Researcher: Which surface of the target does the binder cover? The target is the plasmid stabilization system protein ParE from Aureimonas: MRPVIFAPEAIHDIQEIHDALWERFGPLQAARSIARLLAHCEGFARFPERGRLRNDLRTGLRLVGYRRLASIAFFVDTKQVTILRVFGAGRDITSADFKRG

The starting minibinder has 92 residues: EEEEEEDDEEIEEFFRMALRMINYLLVVIEAAEEAAKENGGDDDDDDDLFDDELWNAGDRVFNSLLRRFNRKHPGAKKRFKQLRFQYLISEQ

The two are predicted to dock like this:
């Protein structure tokens, strides 16, 4: 199995989702939803070849939706699975989202 | 300065209690959901994320508690939210 590593930007993305759930619902819904999202990402260690390959956004990038809560952008290599971004539901995802300014 | 030190201690005690309560409820409610699943529930679909009345009832109580505490200590609710997120990430 390969380790699943979260990029700093993905952690920030997840925090934004957490905070939105917290403000809309509260601490328990935010905690449950994020804990399940994180556990789902950890499952990529066993089944990394999921989601749609989106080379148009970034070479090797895979994109998979999670429970209409988020879209998870990640890539897989021989050493690890890297979670690059976690976009909130309904977000238009473009190549600019994967470039640093 | 003495007043600031007493406020910090009260806030820290509240955060510790609230974190324990959230962690406990997460465990208990997840166990209840697993028990319901074994009793003939096989809802692998995504139809219950935001409509779960038990989770919503718990959040109403926590929101009220946090609102009252934040009135006494302005900014504490935001600090707790940030702390809780750090706990979530560290649990991985």

Modeller: It covers two helices and the turn between them, where hydrophobic side chains lie among charged ones. All structures and outcomes here are computed, with nothing measured at the bench.

Researcher: What happens with Leu26Lys, Asp59Tyr and Arg84Glu?

Modeller: Leu26 touches target Ala31 and Arg32, Asp59 hydrogen-bonds to the target backbone at Leu28 and Gln29, and Arg84 lies against target Trp22. This step ranks lower. The binder shifts, Lys26 makes little contact, and Glu84 bonds to target His18. Tyr59 meets target Gln29 without the backbone bonds, one plausible cause among several.

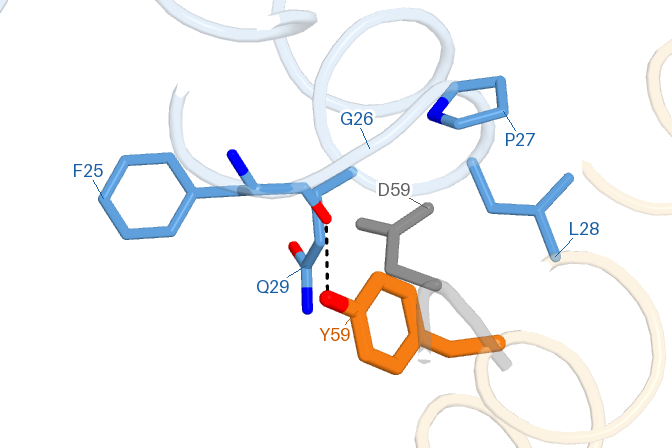
Asp59Tyr beside target Phe25 to Gln29, with the old side chain gray, the new one orange and target residues blue. The close-ups each come from a single predicted structure, whose polar contacts are dashed; the description keeps to bonds found in a majority of the models.

Researcher: And Phe80Tyr, where the ring rests on target Trp22?

Modeller: That is a large predicted loss. Tyr80 still meets the tryptophan, but binder Asn63 loses its bond to the target backbone at Phe25. The hydroxyl may be poorly accommodated, though the contacts hardly explain so steep a drop.

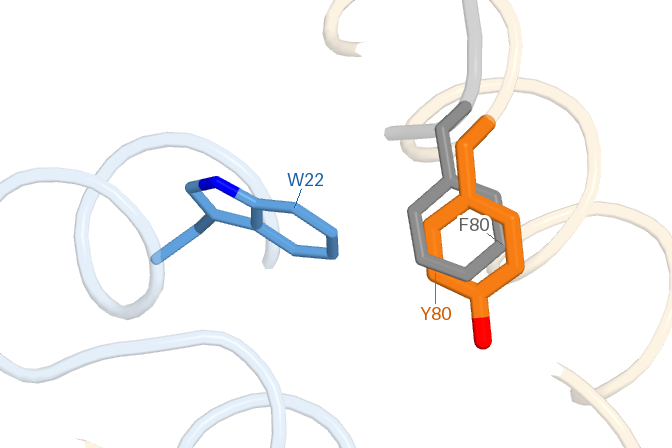
Phe80Tyr beside target Trp22.

Researcher: What about Asp46Glu, Gly58Tyr and Lys81Arg?

Modeller: Asp46 has no stable partner, Gly58 grazes target Leu28, and Lys81 touches target Asp19 and Trp22 while pairing with Glu23. The ranking is essentially unchanged. Glu46 brushes target Arg67, Tyr58 covers target Leu28, and Arg81 adds a salt bridge to target Asp19, apparently to no net benefit.

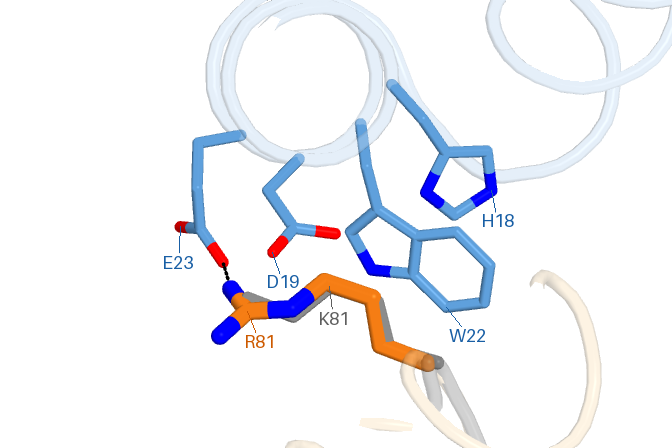
Lys81Arg with target His18, Asp19, Trp22 and Glu23.

Researcher: How do Asp47Thr, Phe62Ile and Ser90Ala fare?

Modeller: Only Phe62 has steady contacts, with target Pro27 and Leu28. The step is predicted to improve binding, so all three mutations enter the running best. Ile62 keeps both partners, the other two remain unengaged, and binder Asp59 gains a hydrogen bond to target Gln29. Isoleucine may fit better beside the turn, but its share cannot be separated.

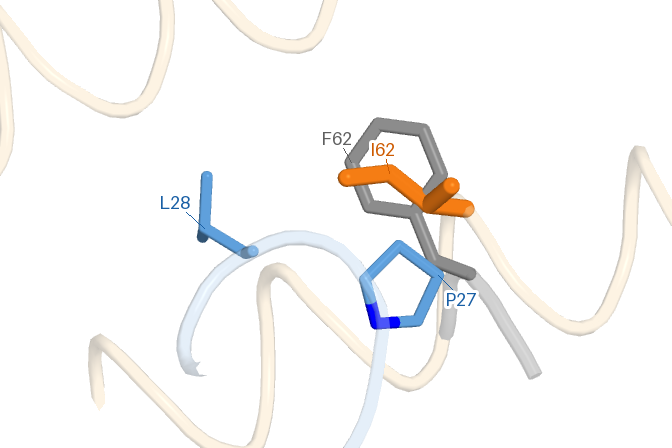
Phe62Ile beside target Pro27 and Leu28.

Researcher: On that background, what do Ile29Val, Asp46Asn and Asp59Glu do?

Modeller: Ile29 skims target Leu28, Asp46 now pairs with target Arg67, and Asp59 holds the turn. The variant underperforms in silico. Val29 grazes target Arg32, Asn46 loses the salt bridge, and Glu59 keeps the backbone bonds but not the extra bond to target Gln29. Either the lost charge or the longer acid could be responsible.

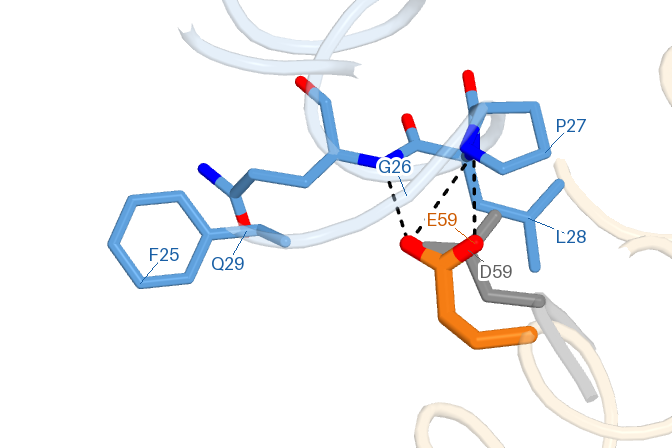
Asp59Glu with target Phe25 to Gln29.

Researcher: And Ile29Leu alone, at that light contact with target Leu28?

Modeller: It ranks higher and becomes the running best. Leu29 still only skims that residue, but binder Asp52 gains a salt bridge to target Arg32, and binder Asn63 recovers its backbone bond, while some other contacts lapse. The benefit is probably indirect, perhaps because leucine suits a helix better.

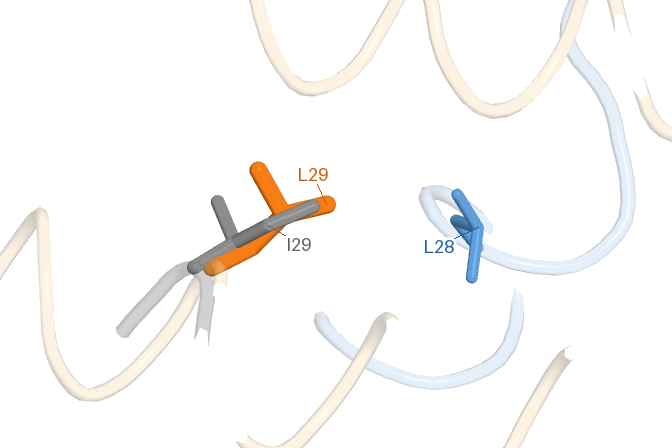
Ile29Leu near target Leu28.

Researcher: What comes of Phe50Leu, Asp52Tyr and Phe85Met?

Modeller: Phe50 sits on target Leu21 and Phe25, Asp52 pairs with target Arg32, and Phe85 spans target Ile11, Ile14, Gln15 and His18. Together they are predicted to impair binding severely. Leu50 disengages, Tyr52 loses the salt bridge, and Met85 trades target Ile11 for Ile34. The flat rings probably cover these patches better, though the missing charge may also matter.

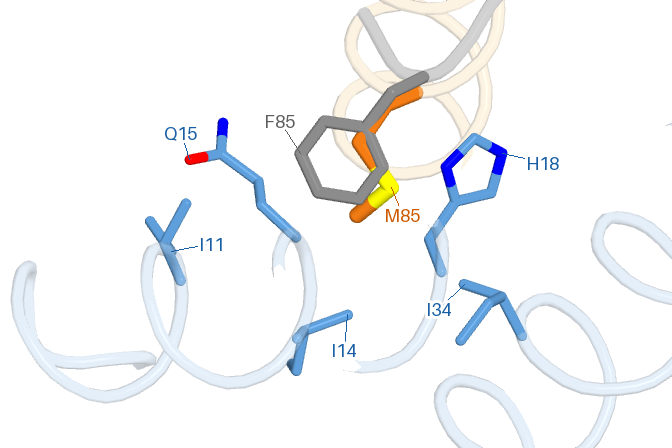
Phe85Met among target Ile11, Ile14, Gln15, His18 and Ile34.

Researcher: Binder Leu88 contacts target Ile34. What does Leu88Thr do?

Modeller: It ranks far lower. Thr88 makes no lasting contact, the binder shifts, and its Glu33 loses a salt bridge to target Arg36. Threonine seems too short and polar for this hydrophobic spot.

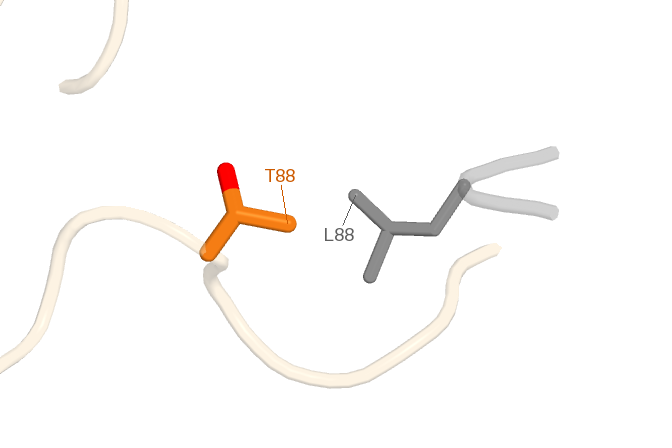
Leu88Thr, with the old binder laid onto the new pose.

Researcher: What about Leu49Glu, Lys81Leu and Phe85Tyr?

Modeller: Leu49 bonds through its backbone to target Arg32, Lys81 pairs with target Glu23, and Phe85 covers the patch around target Ile14. The predicted loss is large, with no reliable placement of the binder and so no contacts to interpret. Removing a positive charge beside target acids, or burying a hydroxyl, could contribute.

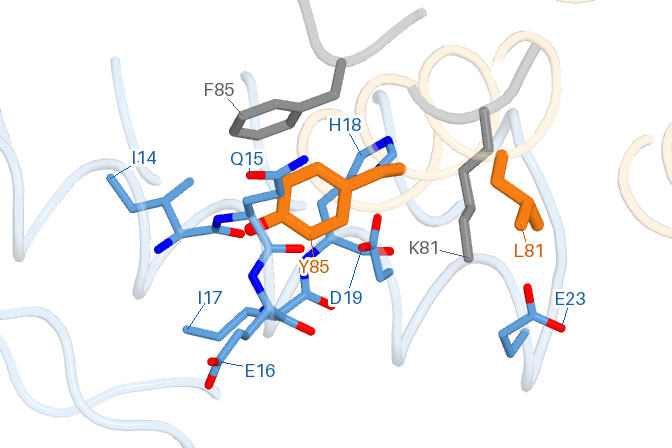
Phe85Tyr and Lys81Leu, laid onto the earlier pose, near target Ile14, His18, Asp19 and Glu23.

Researcher: And Phe85Tyr with Trp55Asp and Gly58Trp?

Modeller: Phe85 covers that same patch, Trp55 lies against target Leu28 and Arg32, and Gly58 grazes that leucine. This variant underperforms badly in silico, and its position is uncertain too. Sharing Tyr85 with the previous step makes it suspect, but stripping away the Trp55 ring or crowding position 58 might suffice.

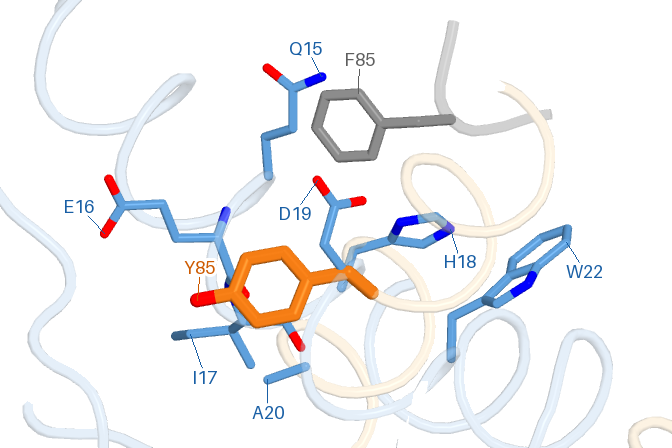
Phe85Tyr, laid onto the earlier pose, near target Gln15, His18, Asp19 and Trp22.

Researcher: How do Phe50Leu, Asn63Thr and Leu88Ile compare?

Modeller: Phe50 touches target Leu21 and Phe25, Asn63 bonds to the latter's backbone, and Leu88 meets target Ile34. They rank below the running best. Ile88 contacts target Ala31 and Ile34, whereas Leu50 leaves its patch and Thr63 loses the hydrogen bond, making those two the likelier causes.

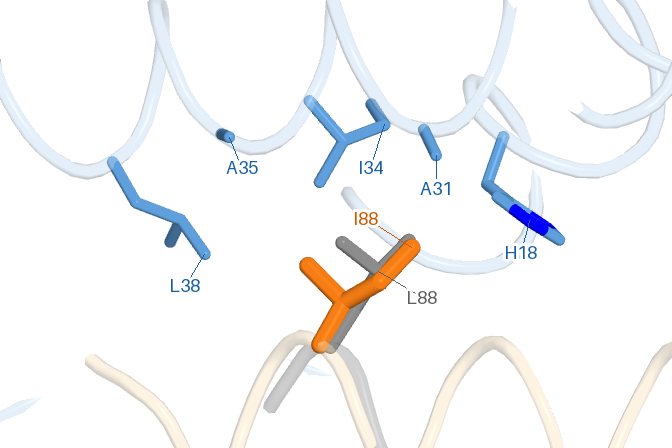
Leu88Ile among target His18, Ala31, Ile34, Ala35 and Leu38.

Researcher: What if Leu88Lys replaces the leucine against target Ile34?

Modeller: It is predicted to impair binding sharply, and no dependable arrangement emerges. A charge is probably costly to bury here, consistent with the polar threonine's result.

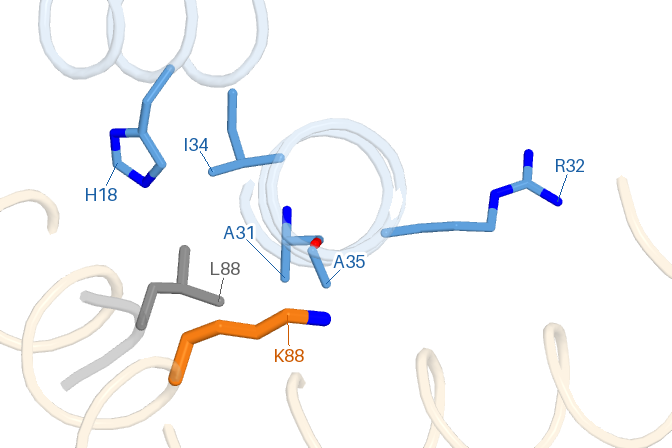
Leu88Lys, laid onto the earlier pose, near target His18, Ala31 and Ile34.

Researcher: And Asp59Met?

Modeller: Asp59 nestles against target Phe25 through Leu28 and bonds to the target backbone at Leu28 and Gln29. Replacing it brings a large predicted loss, leaving the binder's placement unresolved. The carboxylate likely caps exposed amide groups at the start of the target helix, which glutamate can imitate but methionine and tyrosine do not.

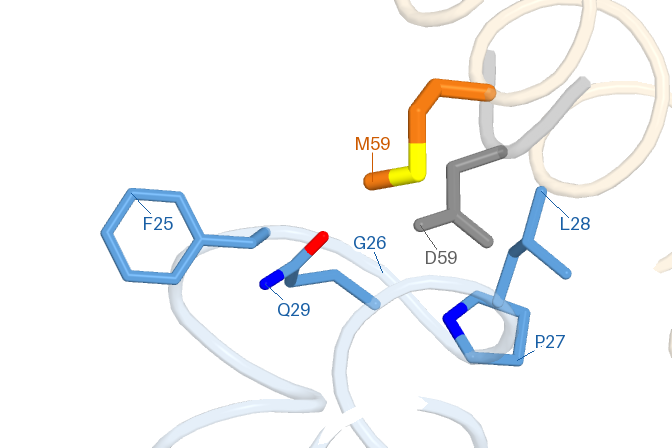
Asp59Met with target Phe25 to Gln29.

Researcher: What follows from Ile22Val, Leu49Phe and Asn56Leu?

Modeller: Ile22 touches target Pro27, the Leu49 backbone bonds to target Arg32, and Asn56 bonds to target Gln29. The step underperforms in silico. Val22 moves to target Leu28 and Phe49 lies along target Gln29 and Arg32, but both hydrogen bonds vanish, as do salt bridges to target Arg32 and Arg36. Nonpolar contact seems a poor substitute on this polar edge.

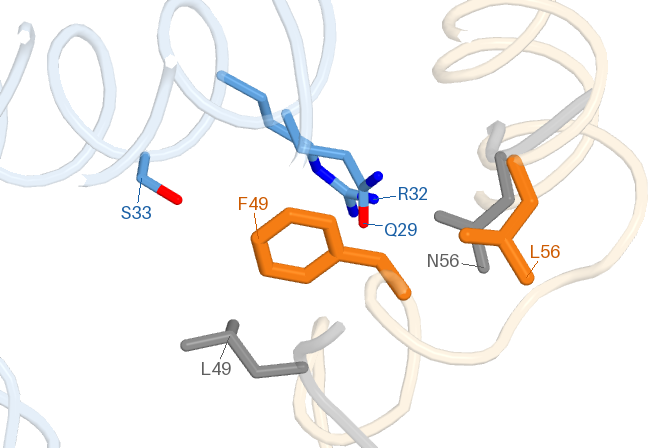
Leu49Phe and Asn56Leu near target Gln29, Arg32 and Ser33, with the old binder laid onto the new pose.

Researcher: What does Lys81Arg do alone, beside target Asp19, Trp22 and Glu23?

Modeller: It ranks about level and is not kept. Arg81 retains those contacts and adds a salt bridge to target Asp19, so either positive side chain appears adequate.

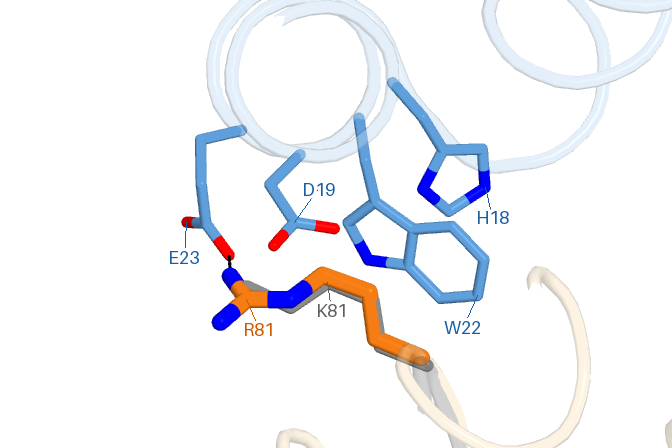
Lys81Arg beside target His18, Asp19, Trp22 and Glu23.

Researcher: And Arg84Met, where arginine leans on target Trp22?

Modeller: Predicted binding is much the same, and the running best stands. Met84 also leans on the ring, suggesting that a long side chain matters more here than a positive charge.

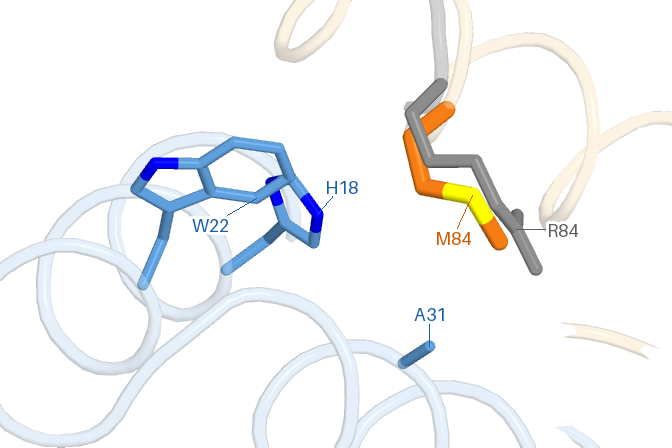
Arg84Met with target His18, Trp22 and Ala31.

Researcher: What about Asp59Met, Ile62Thr and Lys81Arg together?

Modeller: Asp59 holds the target backbone, Ile62 covers target Pro27 and Leu28, and Lys81 pairs with target Glu23. The combination ranks far lower. Met59 touches target Leu28 without hydrogen bonds, Thr62 scarcely reaches its partners, and Arg81 again bridges both target acids. Given the single mutations, Asp59Met could account for the drop.

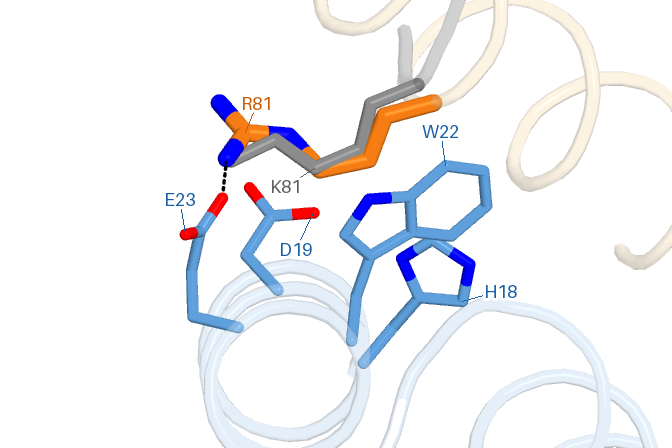
Lys81Arg near target His18, Asp19, Trp22 and Glu23.

Researcher: Which design is best overall?

Modeller: The one carrying Ile29Leu, Asp47Thr, Phe62Ile and Ser90Ala outperforms the start in silico and has a confidently predicted interface: EEEEEEDDEEIEEFFRMALRMINYLLVVLEAAEEAAKENGGDDDDDTDLFDDELWNAGDRVINSLLRRFNRKHPGAKKRFKQLRFQYLIAEQ

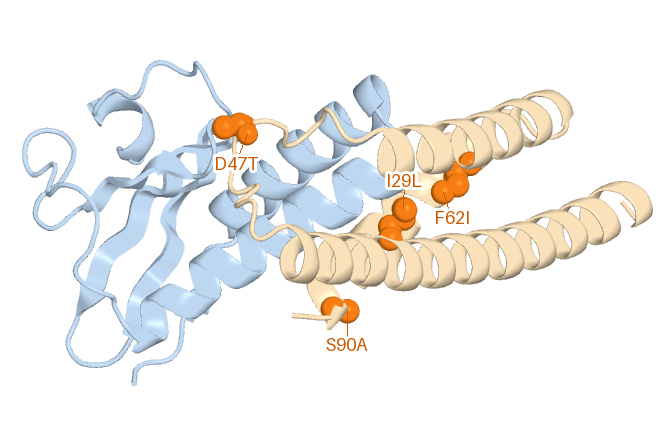
The final complex, with the target pale blue, the binder pale orange and side chains that differ from the start as orange spheres.

Researcher: What does this target want from a binder?

Modeller: The predictions favor aspartate at binder position 59, bonding to the target backbone at Leu28 and Gln29, a hydrophobic residue such as leucine at 88 against target Ile34, and phenylalanine at 80 against target Trp22. Leucine at 29 seems to help indirectly.

Less directly, combined mutations support binder Phe50, Trp55, Ile62 and Phe85 on the hydrophobic patches, Asn56 and Asn63 as hydrogen-bond partners, and acids facing target Arg32 and Arg36. Binder position 81 accepts lysine or arginine, and 84 arginine or methionine. The predictions disfavor polar or charged residues at 88, a hydroxyl on the ring at 80, and giving up the backbone bonds at 59 for hydrophobic bulk.